The target is a DUF192 domain-containing protein from an Actinomycetes bacterium.

Target sequence: MKAFKYIKGSSNEMIANRVFTADNFLQRLFGLLFKNPLNDGEALLIRGCTSIHTIGMRYNVDAVFIDERGTVLSTFKDIPPWRFTPYIRGARSVIEFSSGLLKEKSLNEGDKIIFVQ

Starting design: PFFRFPFKGKMLAFDEDHKDEARAILEALERIRKSKDPAEVAREFLDYLDEHPEYSDLARMFFESILEELEAQ

Predicted starting complex, target first:
């Protein structure tokens, strides 16, 4: 699965070329915990998510919270280990990236993310 | 990773300088990941936290959220 930023009147911008999904509670709870960092172009989509933790992680992550339509509600750059994000009102999912993606890609509140199989 | 919210407003930080607490949390999470009965592991860790009132409220809130989700399955 690939992820794009929707750009009205232009080609969409790719933000990930391989999106992994966390589908059950344990996969969602652990996410990237005890795993190697995501490579460039990789992302983790966690469905059913209104906040995240980085407890026990060994590297920083970037996070993008989206609603059911793929609209960006909030972004967090460079989250260190041992943190809890606040509750993001209206969130249905979070996309986690390796730290640095949000520095390179402009993703702001109101932007739309599209997933393509 | 997923966390059901009790907090509003700000990103909360766990004090990782408390190495005994951090080690205990990581060991409990690894046991949950490997266990056939992760809810029982979470309950055991919550009992352990009752014996450590000097540990942060964040650890308790985290594992209470984990247990609640496991029992709702």
């Amino acid at each position: 699965m690939k992820a794009f930023k929707y750009i009205k009147g232009s080609s969409n911008e790719m933000i990930a070329n391989r999106v992994f999904t966390a589908d059950n509670f344990l996969q969602r709870l652990f996410g990237l915990l005890f795993k190697n960092p995501l490579n460039d172009g990789e992302a983790l989509l966690i469905r059913g998510c209104t906040s995240i933790h980085t407890i026990g992680m060994r590297y920083n992550v970037d996070a993008v919270f989206i609603d059911e339509r793929g609209t960006v509600l909030s972004t967090f750059k460079d989250i260190p280990p041992w943190r809890f994000t606040p509750y993001i009102r209206g969130a249905r999912s979070v996309i986690e990236f390796s730290s640095g993606l949000l520095k390179e890609k402009s993703l702001n509140e109101g932007d739309k993310i599209i997933f393509v199989q | 990773p997923f966390f059901r919210f009790p907090f509003k407003g700000k990103m909360l930080a766990f004090d990782e300088d408390h190495k005994d607490e951090a080690r205990a949390i990581l060991e409990a999470l690894e046991r949950i990941r490997k266990s056939k009965d992760p809810a029982e592991v979470a309950r055991e860790f919550l009992d352990y936290l009752d014996e450590h009132p000097e540990y942060s409220d964040l650890a308790r809130m985290f594992f209470e959220s984990i247990l609640e989700e496991l029992e709702a399955q």

Every structure described here, and the effect of every change, comes from computational prediction rather than measurement.

## Candidate 1: K10Y and F14M

Engineered into the starting design, K10Y and F14M greatly loosen predicted binding. Binder position 10 only grazes target P86 with either side chain. M14 keeps the backbone hydrogen bond and packing with target W82 and also reaches I55 and F84. However, binder F3 loses contacts with target S51 and H53, and binder L12 stops packing on target F84, which may outweigh the local gain.

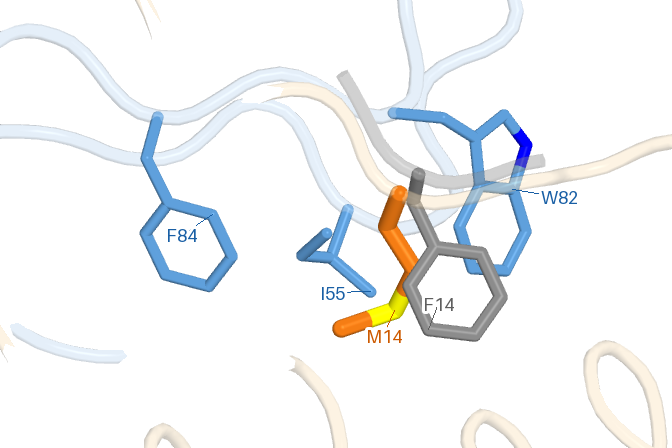
F14M beside target I55, W82 and F84, with the old side chain gray, the new one orange and target residues blue. These views use one predicted model apiece and draw its polar contacts as dashes; the description keeps to bonds found in a majority of the models.

## Candidate 2: F3L and F14V

Modelling F3L with F14V suggests poorer binding. Binder F3 lies against target H53 and F84 and hydrogen-bonds through its backbone to S51, whereas leucine only packs on S51. V14 retains the backbone bond to target W82. The lost aromatic packing at position 3 is a plausible cause, though the two changes cannot be separated.

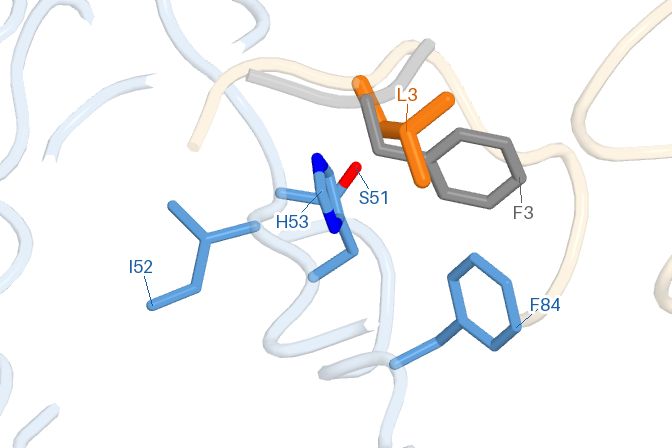
F3L with target S51, H53 and F84.

## Candidate 3: F2L and L58F

Calculations indicate that F2L and L58F strongly disfavor complex formation, leaving no reliable binding pose. Binder F2 normally packs against target F25, R28, G48 and C49, while binder L58 touches target F84. Removing a ring from the first site or crowding one into the second could be responsible.

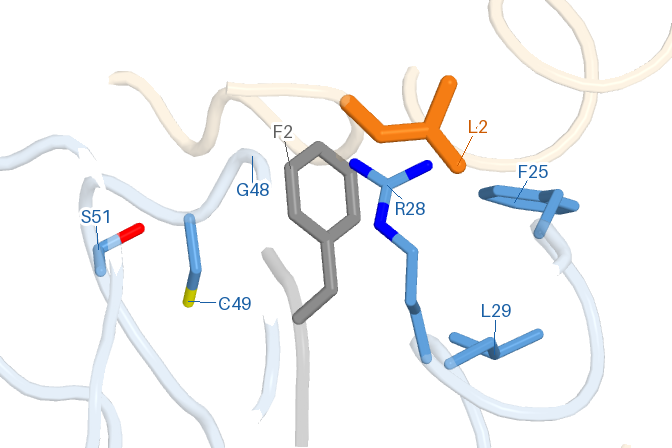
F2L overlaid on the earlier pose, near target F25, R28 and C49.

## Candidate 4: A22L and L29I

Under A22L and L29I, predicted affinity falls sharply, and the binder cannot be placed with confidence. Both positions lie in its first helix, A22 against target W82 and L29 against target F30. Leucine needs more room than alanine, and isoleucine branches closer to the backbone than leucine, so either might disturb the fit.

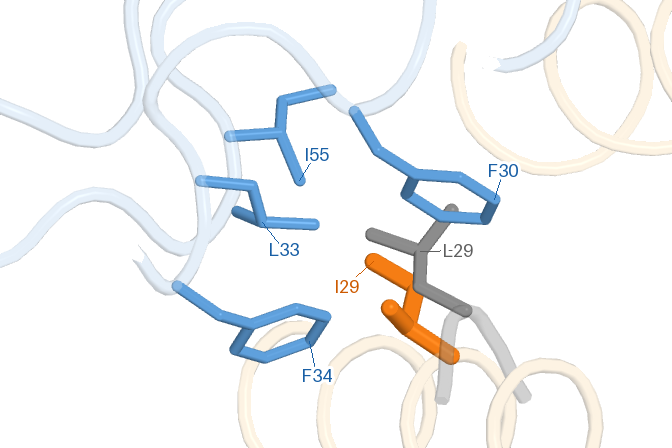
L29I with target F30, L33, F34 and I55.

## Candidate 5: P1Q and R33K

The P1Q, R33K variant is predicted to be a stronger binder and becomes the working design. At the binder's N-terminus, Q1 gives up proline's contact with target L29, keeps those with F30, G31 and H53, and adds a backbone hydrogen bond to E96. Binder K33 packs on target F30 and F34 as arginine does. The new bond is the likeliest benefit, although neither change is tested alone.

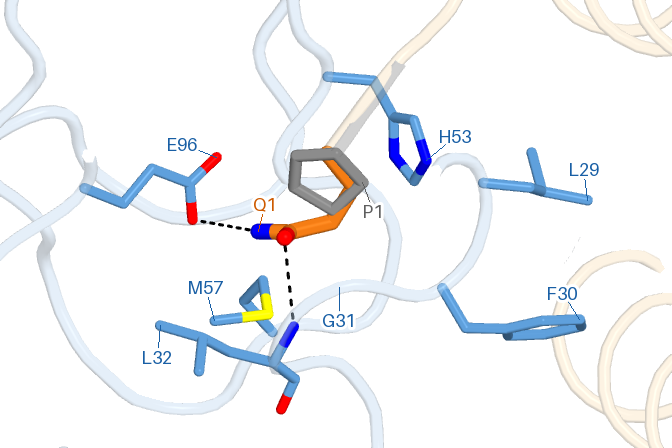
P1Q among target F30, G31, H53 and E96.

## Candidate 6: Q1K, L12H and L29Y

The Q1K, L12H, L29Y variant is predicted to bind much worse, with no dependable pose. The changes alter the binder residue bonded to target H53 and E96, put a polar ring where binder L12 packs on target F84, and enlarge a helix residue that only brushes target F30, L33, F34 and I55. The cost cannot be assigned to any one.

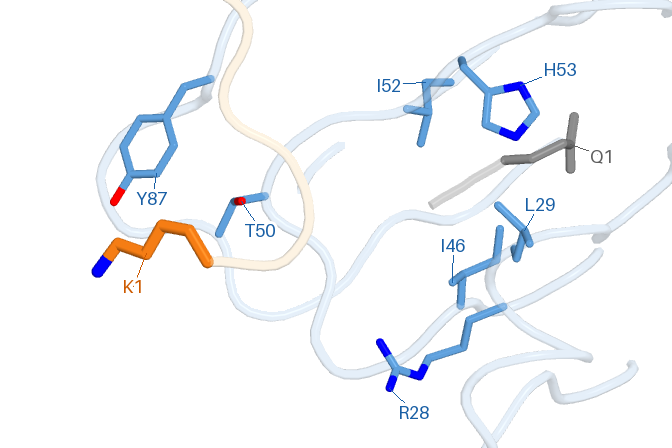
Q1K overlaid on the earlier pose, near target R28, L29 and H53.

## Candidate 7: Q1F and M11F

Introduced into the working design, Q1F and M11F markedly weaken predicted binding. Binder F1 abandons the hydrogen bonds to target H53 and E96 and takes over the contacts that binder F2 makes with target F25 and R28. The new ring seems to displace its neighbor. Binder F11 keeps target F76, I79 and T85 but trades R83 for F84.

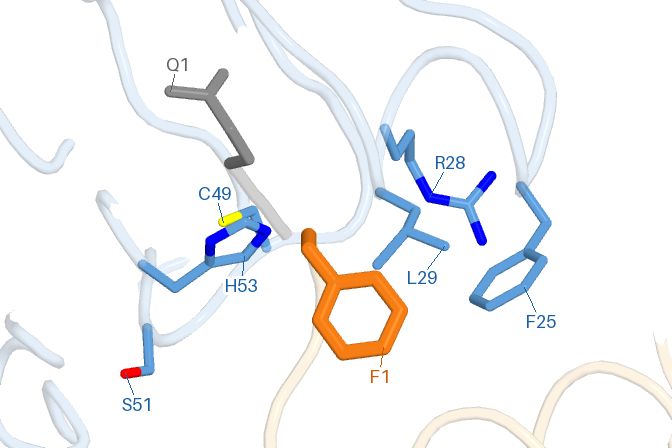
Q1F with target F25, R28 and H53, the old binder overlaid on the new pose.

## Candidate 8: F2D, I25L and I66Y

Evaluating F2D, I25L and I66Y suggests far poorer binding, and no convincing pose emerges. Aspartate puts a small charged group where the binder's F2 ring rests on target F25 and R28, probably a poor exchange. The other changes reshape helix contacts with target W82 and L29, respectively, and may contribute.

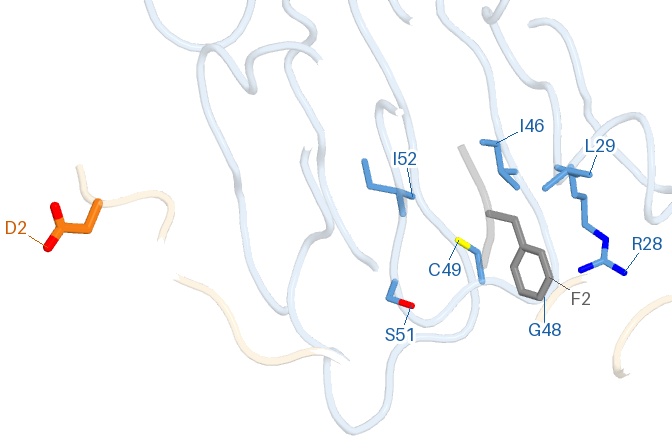
F2D overlaid on the earlier pose, near target R28, G48 and C49.

## Candidate 9: F2T, M11F and I32N

By calculation, F2T, M11F and I32N heavily disfavor the complex, whose arrangement becomes uncertain. Small polar side chains replace binder F2, against target F25, and binder I32, against target F30, presumably leaving both rings less covered. A rigid ring also replaces the flexible binder M11 beside target F76 and I79.

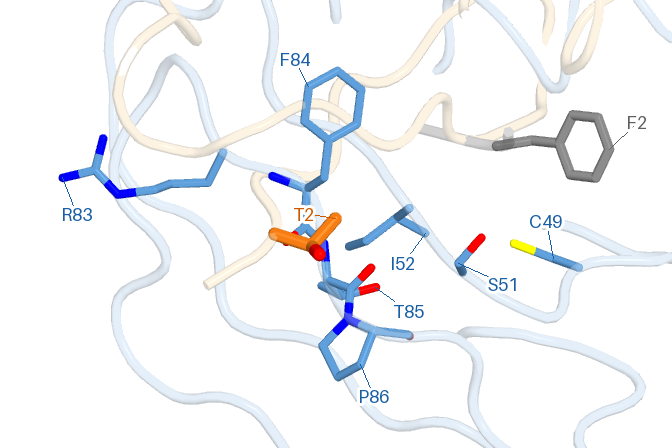
F2T overlaid on the earlier pose, with target C49, S51 and F84.

## Candidate 10: F2M and M11T

With F2M and M11T, expected affinity drops steeply. Binder M2 retains only target F25 and loses the backbone bond to R28. The short T11 touches target R83 but no longer reaches F76, I79 or T85. Backbone hydrogen bonds from binder F3 to target S51 and binder F7 to target Y87 also disappear, suggesting that side-chain packing helps hold this loop in place.

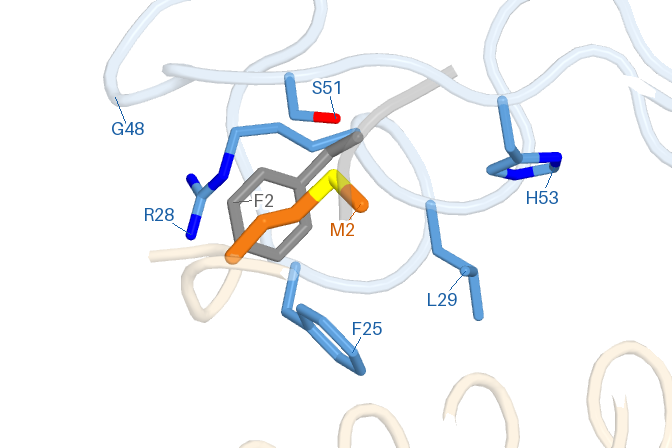
F2M with target F25 and R28, the old binder overlaid on the new pose.

## Candidate 11: K8A and I32L

The K8A, I32L variant is computed to be a stronger binder than the working design and replaces it. Binder K8 has no steady target contact, and alanine merely brushes target P86. Binder L32 packs on target F30 just as isoleucine does. Leucine generally suits a helix better, but the contacts do not explain the gain.

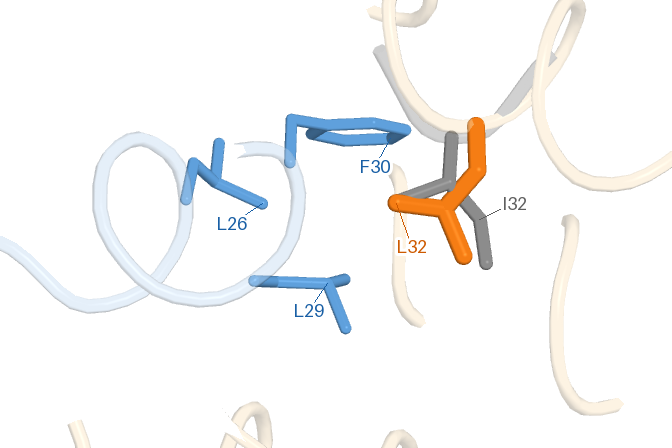
I32L beside target L26, L29 and F30.

## Candidate 12: F5I, H18A and A22R

The F5I, H18A, A22R variant is predicted to bind better, and all three changes are carried forward. Binder I5 keeps its backbone bond to target S51 and packs on S51 and Y87 instead of P86. Position 18 makes no steady contact before or after. Binder R22 lies on target W82, a pairing that often suits arginine, despite the like charge of target R83 nearby. Binder M61 gains target F84 while binder E16 leaves target W82. No single change can be credited.

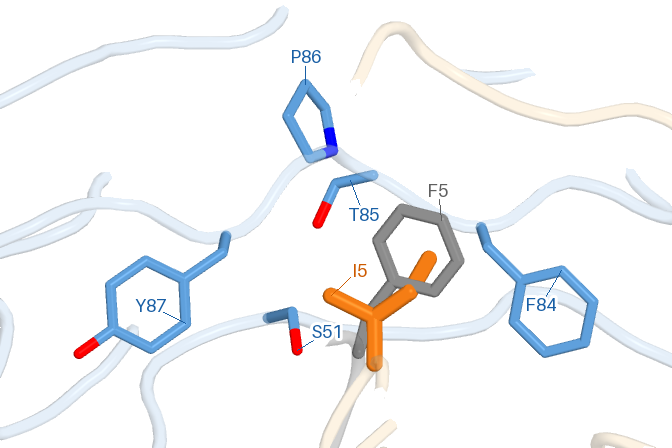
F5I with target S51, P86 and Y87.

## Candidate 13: F14H and F62Y

Built into the working design, F14H and F62Y greatly loosen predicted binding. Binder F14 packs on target I55, W82 and F84 and forms a backbone bond with W82, while the more polar histidine only grazes R83. Binder Y62 keeps its packing and adds a hydrogen bond to target H53. That bond apparently cannot compensate, as the pose shifts and binder Q1 loses contacts with target F30, G31 and H53.

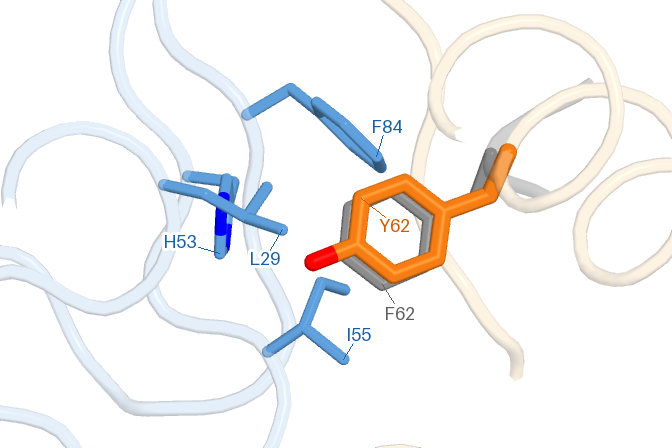
F62Y among target L29, H53, I55 and F84.

## Candidate 14: K10F and M11D

Modelling K10F with M11D suggests much poorer binding. Binder D11 forms a salt bridge with target R83 but gives up methionine's packing on F76 and T85, and binder F10 scarcely reaches target W82. The pose moves, again costing binder Q1 contacts with target F30, G31 and H53. An ion pair seems a poor substitute for nonpolar packing here.

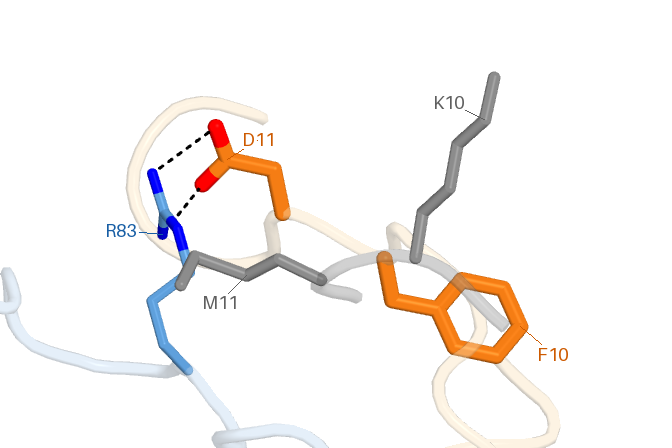
M11D and K10F with target R83, the old binder overlaid on the new pose.

## Candidate 15: Q1M and R22Q

Calculations indicate that Q1M and R22Q disfavor complex formation. In the working design, binder Q1 bonds to target H53 through its backbone and to E96 through both backbone and side chain. Methionine lacks the amide and only brushes target G48 and T50, while binder F2 and F3 lose their backbone bonds too. Binder Q22 keeps target W82 and removes the like-charge pairing, so the trouble more likely begins at the terminus.

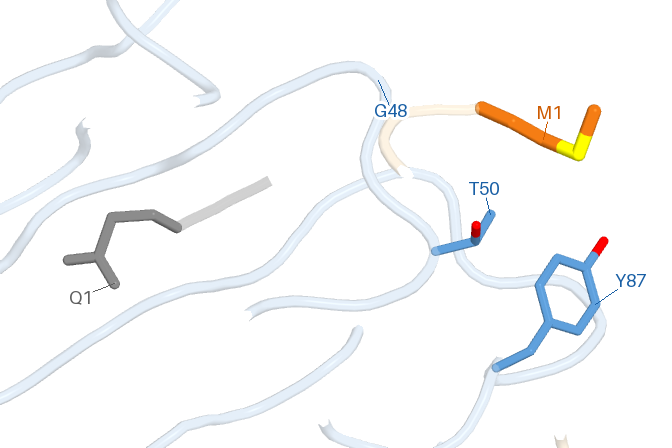
Q1M with target G48, T50 and Y87, the old binder overlaid on the new pose.

## Candidate 16: A13L and L70F

Under A13L and L70F, predicted affinity goes down sharply. Binder L13 packs on target R83 as alanine does, and F70, in the binder's third helix, keeps target F25 and adds L26. The contacts leave this decline unexplained.

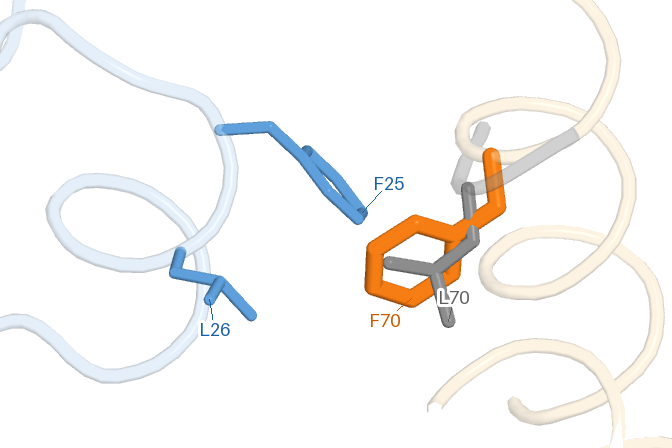
L70F against target F25 and L26.

## Candidate 17: F3K, E30I and L70M

The F3K, E30I, L70M variant is predicted to be a far weaker binder. Binder K3 loses the packing on target H53 and F84 and the bonds to S51, making only a backbone bond to Y87. Binder Q1 loses contacts too. Binder I30 and M70 keep their respective partners, target F34 and F25, so suspicion falls on the missing ring, as with F3L.

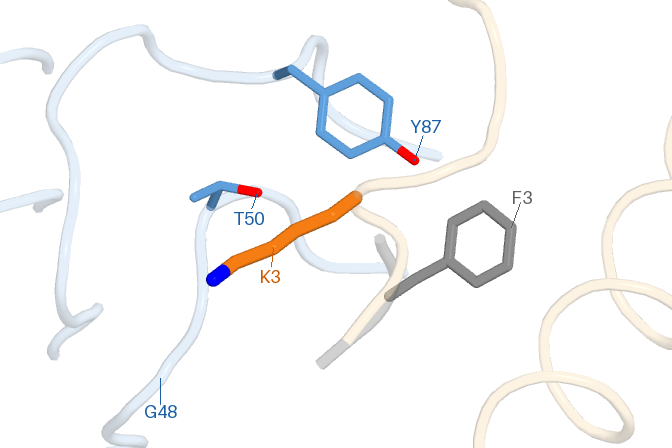
F3K with target G48, T50 and Y87, the old binder overlaid on the new pose.

## Candidate 18: F2Y, L32I and I66V

The F2Y, L32I, I66V variant is predicted to bind about as well, and the working design stays unchanged. Binder Y2 preserves the packing on target F25, R28 and C49 and the backbone bond to R28, consistent with a need for an aromatic ring. Binder I32 still meets target F30. The smaller V66 keeps target L29 but loses F25, while binder A8 gains a backbone bond to target Y87.

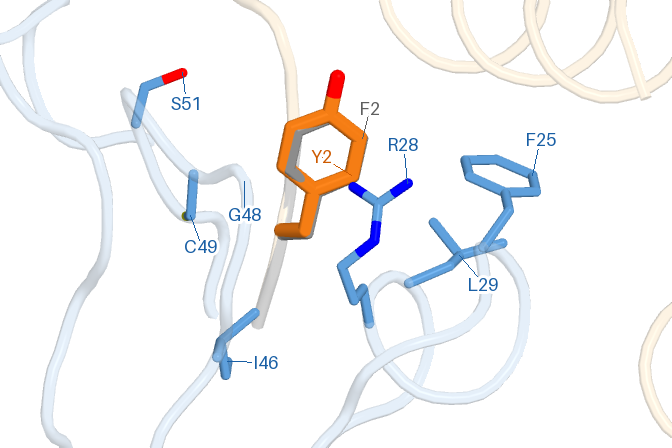
F2Y with target F25, R28 and C49.

## What the target asks of a binder

The best design is candidate 12, which carries P1Q, F5I, K8A, H18A, A22R, I32L and R33K. It is predicted to bind far better than the start, with a confidently modelled interface.

Final design: QFFRIPFAGKMLAFDEDAKDERRAILEALERLKKSKDPAEVAREFLDYLDEHPEYSDLARMFFESILEELEAQ

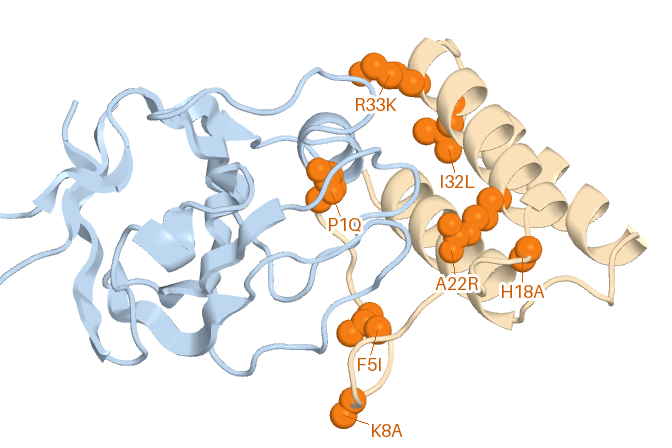
The final complex, with the target pale blue, the binder pale orange and side chains that differ from the start as orange spheres.

The predictions favor a binder whose N-terminal loop makes backbone hydrogen bonds to target R28, S51, H53, W82 and F84, supported by well-fitted side chains. Since changes always come in groups, the preferences at single positions are inferences. In the binder, they are glutamine at position 1 to reach target E96, phenylalanine or tyrosine at 2 against target F25 and R28, and phenylalanine at 3 against target H53 and F84. Isoleucine suits position 5, flexible nonpolar methionine suits 11, and leucine at 12 and phenylalanine at 14 cover target F84 and W82.

The binder's helices supply mostly nonpolar packing. R22, I25 and L26 meet target W82, while L29, K33 and leucine or isoleucine at 32 meet target F30. Binder F62 spans target L29, H53, I55 and F84, and binder I66 and L70 cover target F25.

The predictions argue against removing the rings at binder positions 2, 3 and 14, replacing M11 with a short or aromatic residue, or putting a hydrophobic side chain at position 1. They also give little support to adding bulk at the edges, or to gaining a salt bridge or hydrogen bond at the expense of the loop's packing and backbone bonds.